# Tuning a minibinder against the Hel308 ATP-binding domain

The starting design is a 64-residue minibinder that lays two helices against the helicase ATP-binding domain of Hel308, an ATP-dependent DNA helicase from Methanosarcina barkeri. Every structure and effect described here is a computed prediction, and none was measured.

Target sequence: EKGLLEGRNLLAAIPTASGKTLLAELAMLKSILAGGKALYIVPLRALASEKFRRFREFSELGIRVGISTGDYDLRDEGLGVNDIIVATSEKTDSLLRNETVWMQEISVVVADEVHLIDSPDRGPTLEVTLAKLRKMNPSCQILALSATVGNADELAVWLEAELVVSE

Starting design: SDWDAIKRVIRMILYFVSPDTLSKAMEAADRAEVLVEEAGGDEAKIHEIFLRPAKELYRIPKAQ

Co-folded model of the target and the binder:
């Protein structure tokens, strides 16, 4: 289908956390090899810290990894020097509201824990953030990662994504 | 299995990348699947299986 040839969005609904993280790493490395930036969105500051520690192992390859979590950090322009940016949903929304220039250089977005989109506390921010990202840069590829398969079909339709589920 | 789904997604991610890169990623996924079955999901060992071939396949020039 034409979407696969254009780097179509993907939703991976797979329980295995280590496997999903490896998929994210491959997608981000592919983007960086092609000259783009990667944005990794998480719902929680603690998870952002965990992913930051894991991804900075790529610094041996010359890949620069940054983290920003929810606080209004006056160094937002400085995040643009990084190839991989790990951010909470809330911080990502803030970066978009501030029309941060380097956001346009992002060619892949990994949205971790997207099953939380149905959460009354965290879902609305994630939903709005993803909608803004798709509008701002329609050519970027979104890789959505979910631990559950419950509403995966509806979410895949909303993301215009190819759905892959574990059987 | 979960790993069958993981391999399908790898194929979709690497669609426009060389067949050599895809083949190596699939071999790494096969090795990770075996390790998970033997070690019960040891995250550090699984990450190392992918990290080494990823470093080789996605090398960034050092001139920076």
């Amino acid at each position: 289908e034409k979407g696969l040839l254009e780097g179509r969005n993907l939703l991976a609904a797979i329980p295995t956390a280590s496997g999903k993280t490896l998929l994210a790493e491959l997608a981000m490395l592919k983007s960086i090899l092609a000259g783009g930036k990667a944005l990794y969105i998480v719902p929680l500051r603690a998870l952002a810290s965990e992913k930051f520690r894991r991804f900075r192992e790529f610094s041996e390859l010359g890949i620069r990894v940054g983290i920003s979590t929810g606080d209004y950090d006056l160094r937002d322009e400085g995040l643009g020097v990084n190839d991989i940016i790990v951010a909470t949903s809330e911080k990502t929304d803030s970066l978009l509201r501030n029309e941060t220039v380097w956001m346009q250089e992002i060619s892949v977005v990994v949205a971790d824990e997207v099953h939380l989109i149905d959460s009354p506390d965290r879902g609305p921010t994630l939903e709005v953030t993803l909608a803004k990202l798709r509008k701002m840069n329609p050519s970027c590829q979104i890789l959505a990662l979910s631990a559950t398969v419950g509403n995966a079909d509806e979410l895949a339709v909303w993301l215009e994504a190819e759905l892959v589920v574990s059987e | 299995s979960d790993w069958d789904a993981i391999k399908r997604v790898i194929r979709m991610i690497l669609y426009f990348v060389s067949p050599d890169t895809l083949s190596k990623a699939m071999e790494a996924a096969d090795r990770a699947e075996v390790l998970v079955e033997e070690a019960g999901g040891d995250e550090a060992k699984i990450h190392e299986i992918f990290l080494r071939p990823a470093k080789e396949l996605y090398r960034i020039p050092k001139a920076q």

Binder helix 1 runs along a largely hydrophobic surface that includes target Ile14, Leu23, Leu26 and Val164, while binder Asp2, at its tip, forms hydrogen bonds with target Thr16 and Ser166. Helix 3 meets a more mixed surface, with hydrophobic contacts to target Leu22, Leu33 and Phe58 and salt bridges to target Arg54 and Glu60.

Every change is made in the binder. Each variant is built from and compared with the parent, the best design so far, beginning with the starting design.

## Helix 1 and the far end of helix 3

Variant Ile6→Phe, modelled against the target, shows a loss in affinity. In the parent, this helix 1 isoleucine nestles against target Ile14, Gly19 and Leu23, whereas the variant cannot be placed reliably on the target. Phenylalanine is also hydrophobic, so the likely trouble is the size and shape of its ring. The parent stays.

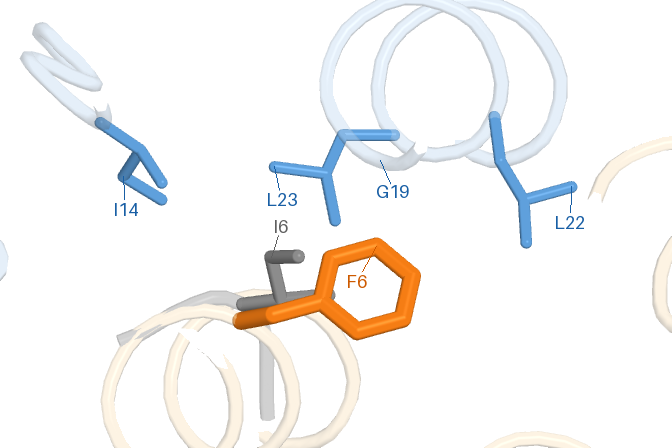
Ile6→Phe, with the old side chain in gray, the new one in orange, and target Ile14, Gly19, Leu22 and Leu23 in blue. These views use one predicted model apiece and draw its polar contacts as dashes; some don't hold up in repeat predictions, and the text doesn't count them.

With Ile60→Leu, the binder is predicted to hold the target about as tightly as the parent does. Ile60, late in helix 3, only grazes target Leu61, and leucine finds no lasting contact. Reshaping so peripheral a side chain seems to matter little, and isoleucine is kept.

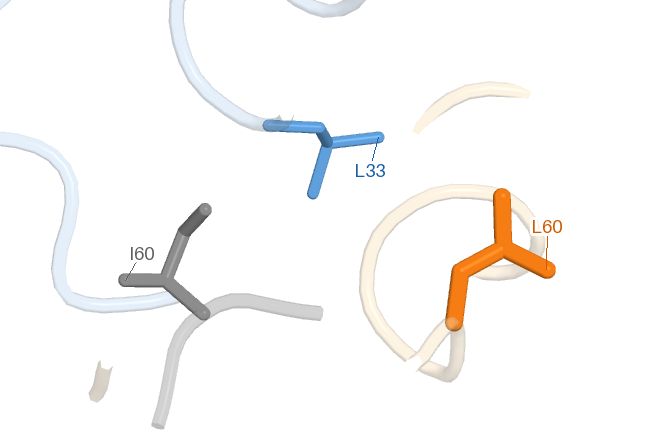
Ile60→Leu with target Leu33, the parent laid onto the variant's pose.

With Trp3→Met, predicted binding goes down. Trp3, in helix 1, merely brushes target Leu22, yet the methionine variant has no dependable binding position. The contacts do not explain this loss, and the change is dropped.

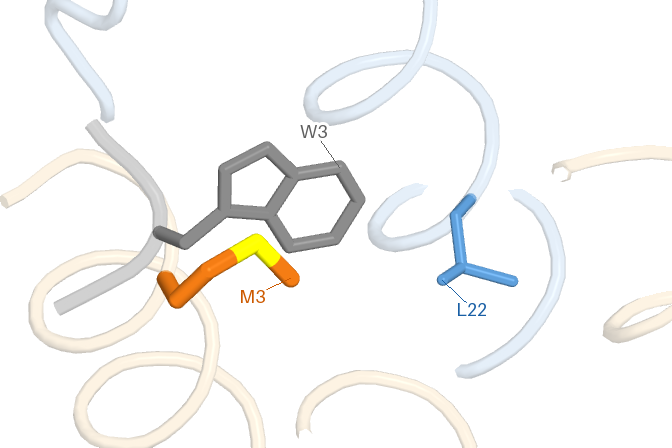
Trp3→Met beside target Leu22.

The expected effect of Arg8→Phe/Tyr58→Trp on affinity is strongly detrimental. In the parent, Arg8 of helix 1 rests on target Val164 and Tyr58 of helix 3 on target Leu33. The variant's placement is uncertain. Losing a flexible, charged side chain could hurt, as could enlarging a ring, but the pair cannot tell us which. Neither change is kept.

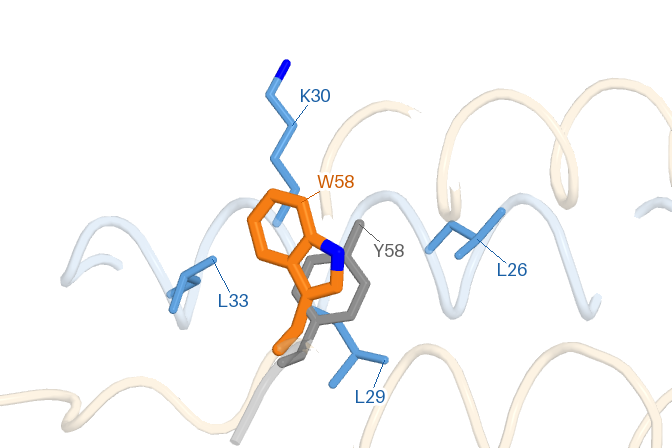
Tyr58→Trp with target Leu26, Leu29, Lys30 and Leu33, the variant laid onto the parent's pose.

Asp2→Trp/Val9→Met in the binder weakens predicted binding. Both sites lie in helix 1, where Asp2 fits against target Ile14, Pro15 and Thr16, and Val9 against target Leu23 and Val164. Tryptophan lacks the carboxylate that bonds to target Thr16 and Ser166, and methionine is longer than valine. Either could explain why no clear binding mode emerges, and the parent stands.

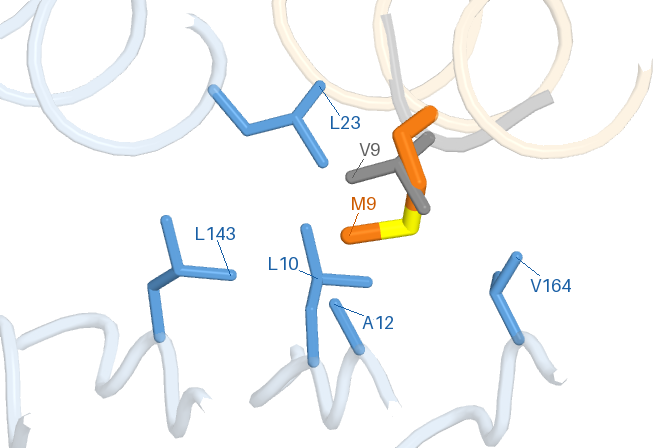
Val9→Met among target Leu10, Ala12, Leu23, Leu143 and Val164.

Variant Ile13→Thr/Lys55→Glu comes out with a computed loss in affinity. Ile13 of helix 1 normally touches target Leu23, Leu26 and Ala27, while Lys55 of helix 3 forms a salt bridge with target Glu60. The new contacts are unresolved, but a hydroxyl among hydrophobic groups and a negative charge facing another are both plausible costs. The pair is set aside.

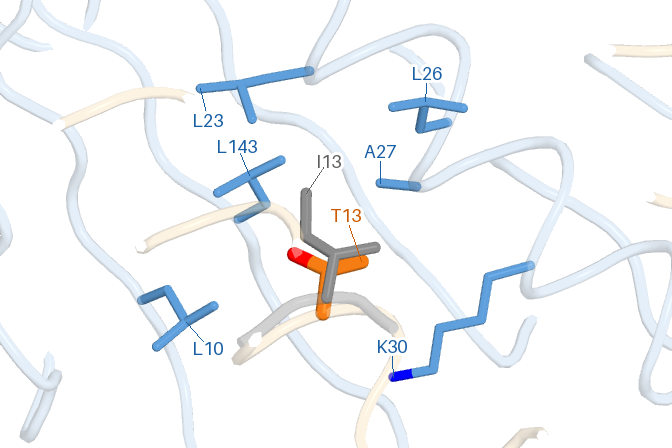
Ile13→Thr with target Leu23, Leu26, Ala27 and Lys30.

As for Ile60→Glu, this binder is expected to bind much like the parent. The faint contact with target Leu61 goes, and glutamate gains no steady partner. Since both leucine and a charged residue are tolerated, position 60 probably contributes little. The parent is unchanged.

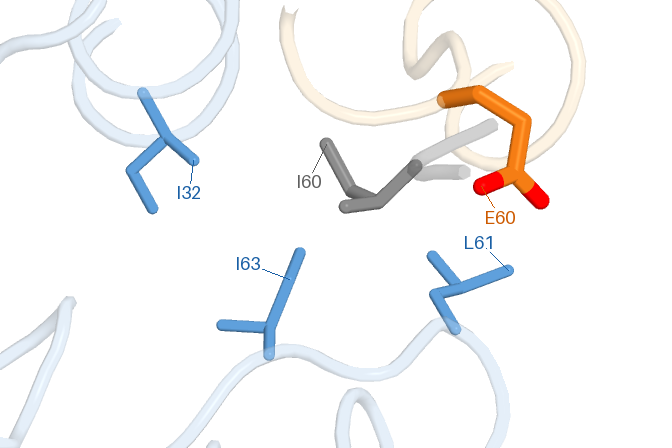
Ile60→Glu with target Ile32, Leu61 and Ile63.

## Along the target's strands and around its Gly19 and Arg54

What happens to modelled binding with Val9→Trp/Lys55→His is that it falls steeply. Tryptophan may be too bulky for valine's place between target Leu23 and Val164, in keeping with the earlier loss involving methionine. However, histidine, shorter than lysine and mostly neutral, is also a poorer partner for target Glu60. The variant has no trustworthy pose, and the parent remains.

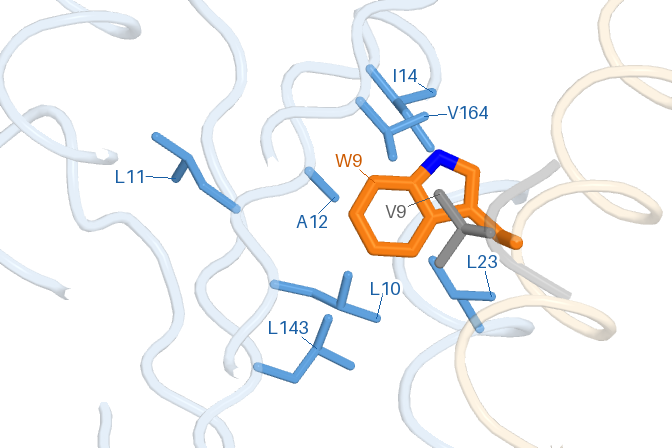
Val9→Trp among target Leu10, Ala12, Ile14, Leu23 and Val164.

The predicted effect of Ala5→Ile/Glu43→Gln is detrimental. Ala5 of helix 1 sets its methyl group against target Ile14, while Glu43 of helix 3 touches target Ser18 and pairs with target Arg54. Isoleucine might crowd the first site, and neutral glutamine cannot keep the salt bridge at the second. The variant's geometry is too uncertain to check either idea, and it is dropped.

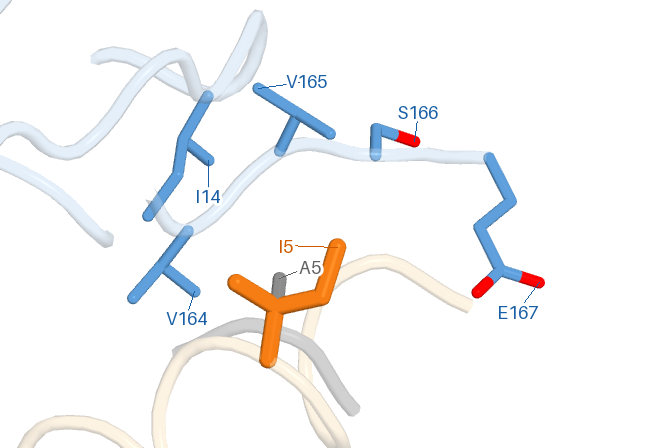
Ala5→Ile near target Ile14, Val164, Val165 and Ser166.

Asp2→Leu/Ala5→Met greatly weakens computed binding. Leucine is close to aspartate in size, but its side chain cannot hydrogen-bond to target Thr16 or Ser166. One turn along, methionine needs more room than alanine beside target Ile14. Together they may unseat the start of helix 1, though no reliable arrangement is found. Both original residues stay.

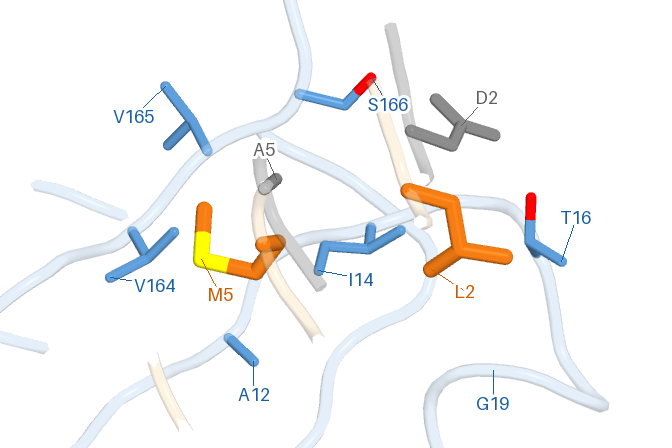
Asp2→Leu/Ala5→Met with target Ile14, Thr16, Val164 and Ser166, the variant laid onto the parent's pose.

Variant Ala5→Leu/Met12→Leu gives a predicted loss in affinity. Position 5 again grows beside target Ile14, and a branched side chain replaces Met12, which reaches from helix 1 to target Leu10, Glu162 and Val164. Where the variant sits is unclear, and it is not kept. Bulk at position 5 is a recurring suspect, but it always arrives with a second change.

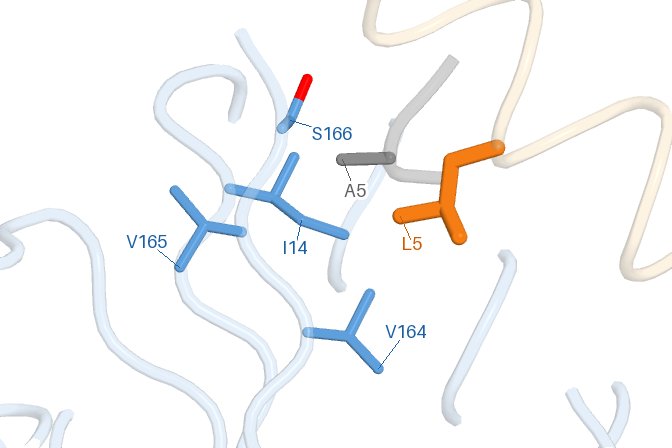
Ala5→Leu with target Ile14, Val164, Val165 and Ser166.

With Ile6→Tyr/Lys62→Tyr, the binder is predicted to bind far more loosely. Lys62, at the end of helix 3, has no regular partner in the parent, whereas Ile6 lies against target Gly19. Contact with a glycine means close approach to the backbone, which may leave little room for a ring. That fits the result for Ile6→Phe, although the variant cannot be positioned with confidence and Tyr62 may share the blame. The parent stays.

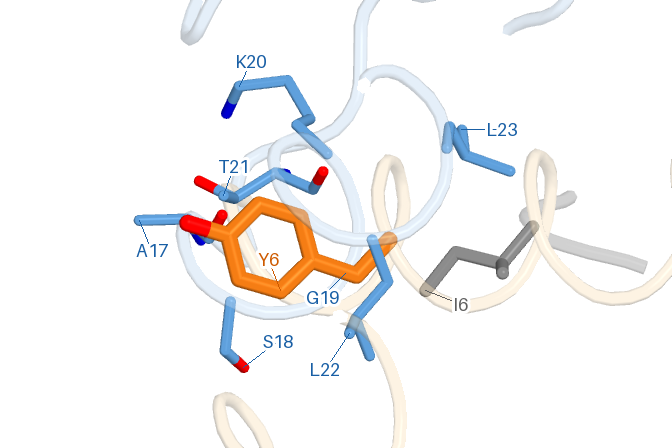
Ile6→Tyr with target Ser18, Gly19, Leu22 and Leu23, the variant laid onto the parent's pose.

With Ala5→Leu/His47→Arg, expected binding goes down. His47 of helix 3 hydrogen-bonds to target Arg54 and Glu57. Arginine could suit the glutamate, but it would also bring a positive charge next to target Arg54, and leucine may again crowd target Ile14. With no settled pose, the cause remains open, and neither change is carried forward.

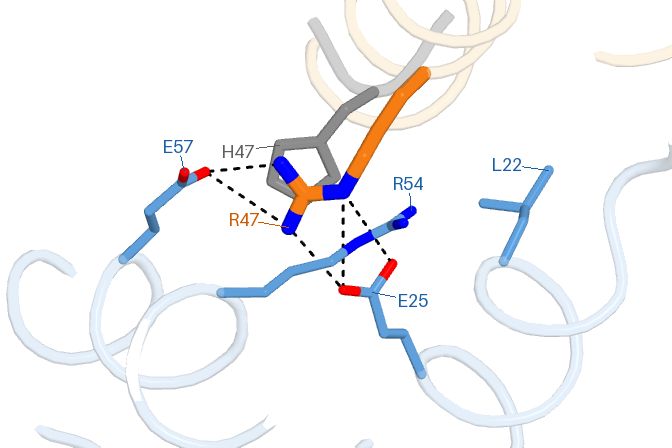
His47→Arg with target Leu22, Glu25, Arg54 and Glu57.

## Helix 3 and the loop after helix 1

The predicted effect of Pro53→Leu on affinity is strongly beneficial. Pro53 sits within helix 3 without a steady target contact, whereas leucine reaches target Leu22. Proline also lacks the backbone hydrogen that helical bonding uses, so its replacement plausibly steadies the helix while adding hydrophobic contact.

The binder shifts on the target as well. Its Val9 gains contact with target Leu10, Leu14 with target Leu26 and Tyr15 with target Lys2, while its Ile6, Ile10 and Ile13 lose contact with target Leu23. The gain may therefore reflect the whole new fit. This variant becomes the parent.

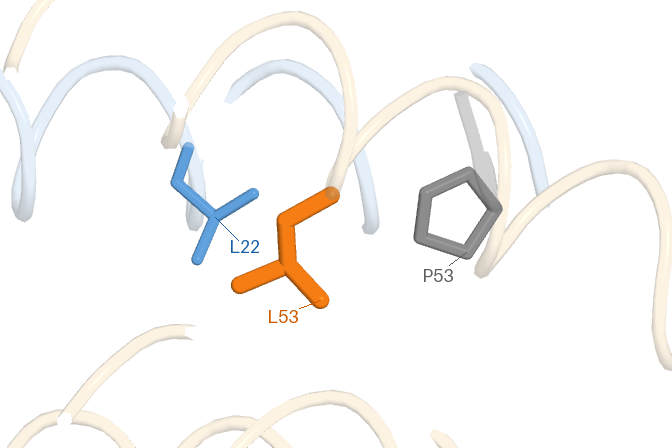
Pro53→Leu with target Leu22, the previous parent laid onto the new pose.

Tyr15→Arg/Phe16→Ser in the binder strengthens modelled binding. Both residues lie in the loop after helix 1. Tyr15 touches target Glu1 and Lys2 and bonds to the backbone of the former, while arginine has no consistent partner in this variant. Serine keeps phenylalanine's contact with target Glu6 and adds hydrogen bonds to target Glu6 and Lys30. A small hydroxyl side chain may suit these charged neighbors better than a greasy ring, but neither change is tested alone. Both pass into the new parent.

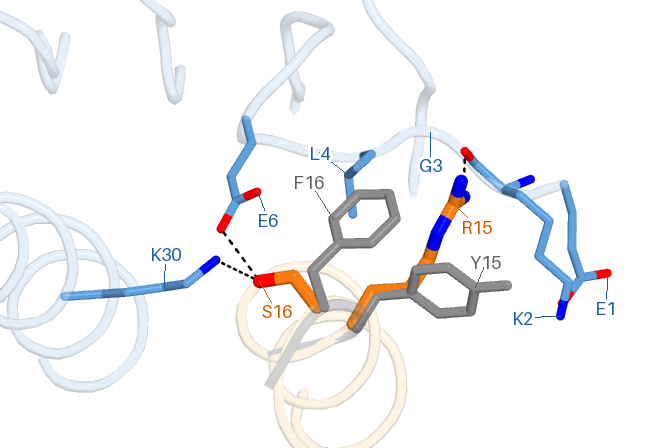
Tyr15→Arg/Phe16→Ser with target Glu1, Lys2, Glu6 and Lys30.

Variant Pro61→Leu shows a computed gain in affinity. Near the end of helix 3, proline touches target Leu33, and leucine keeps that contact while extending to target Lys30. Binder Leu14 also meets that lysine, although binder Ser16 loses its hydrogen bond to it and binder Met12 leaves target Glu162. Lysine's long hydrocarbon stem can serve as a hydrophobic surface, and covering it, perhaps with a more regular helix, appears to outweigh those losses. The change is carried forward.

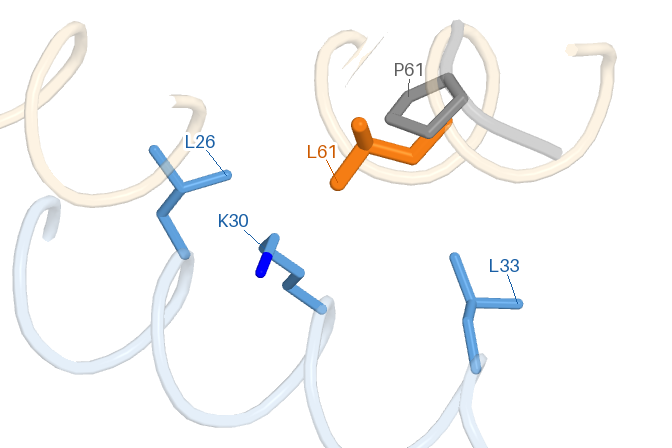
Pro61→Leu beside target Leu26, Lys30 and Leu33.

## The contacts with target Gly19 and Arg54

With Ile6→Val/His47→Ser, the binder is predicted to bind about as well as the parent. Valine keeps isoleucine's contact with target Gly19 and adds target Ile14. Serine preserves the hydrogen bonding to target Arg54 but gives up histidine's packing against it, and binder Met12 regains target Glu162. The smaller residues seem tolerated together, though opposing effects could be cancelling. The parent is retained.

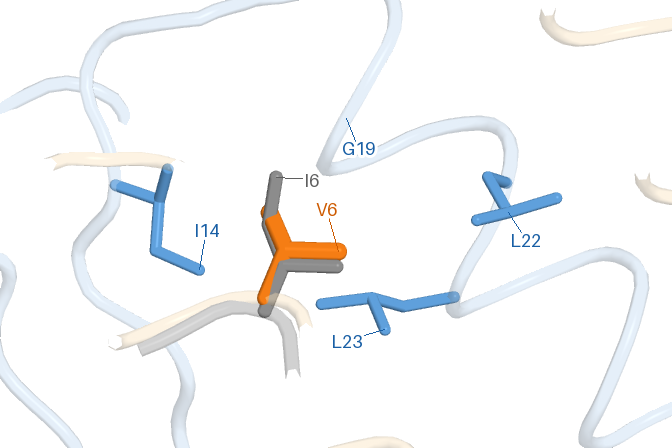
Ile6→Val with target Ile14, Gly19, Leu22 and Leu23.

## The whole interface

The best design combines Tyr15→Arg/Phe16→Ser/Pro53→Leu/Pro61→Leu. Its predicted binding is far better than that of the starting design, and its interface is modelled with confidence.

Final design: SDWDAIKRVIRMILRSVSPDTLSKAMEAADRAEVLVEEAGGDEAKIHEIFLRLAKELYRILKAQ

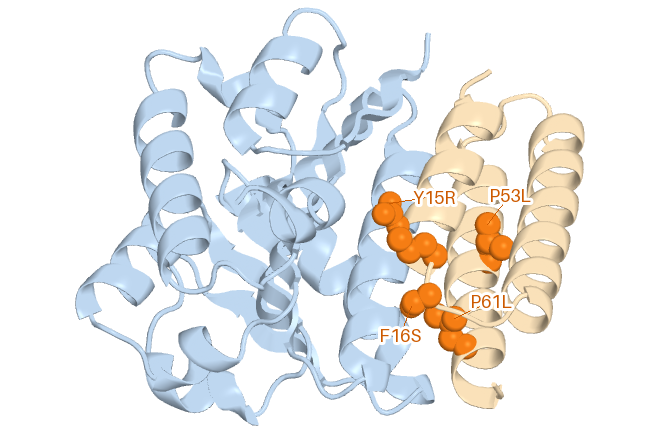
The final complex, with the target in pale blue, the binder in pale orange and the side chains that differ from the start as orange spheres.

For this target, the predictions favor a helix 1 with a polar tip and a closely fitted hydrophobic face. Binder Asp2 supplies hydrogen bonds to target Thr16 and Ser166, followed by Ala5, isoleucine or possibly valine at position 6, Val9, Met12 and Ile13. In the next loop, they favor Arg15 and Ser16 as a pair over two aromatic residues, with Arg15 forming a salt bridge to target Glu162 in the final model.

On helix 3, the clearest preference is for leucine over proline, at position 53 against target Leu22 and at position 61 against target Lys30 and Leu33. The favored design also keeps hydrophobic contacts through its Phe50, Leu51 and Tyr58, a hydrogen-bonding residue at position 47 for target Arg54, and a positive Lys55 for target Glu57 and Glu60. Binder position 60 appears permissive.

The predictions argue against an aromatic ring at binder position 6 and against trading Trp3 for methionine. More tentatively, because the evidence comes from paired changes, they discourage larger side chains at positions 5 and 9, a hydrophobic residue at 2, a polar one at 13, and loss of the positive charge at 55.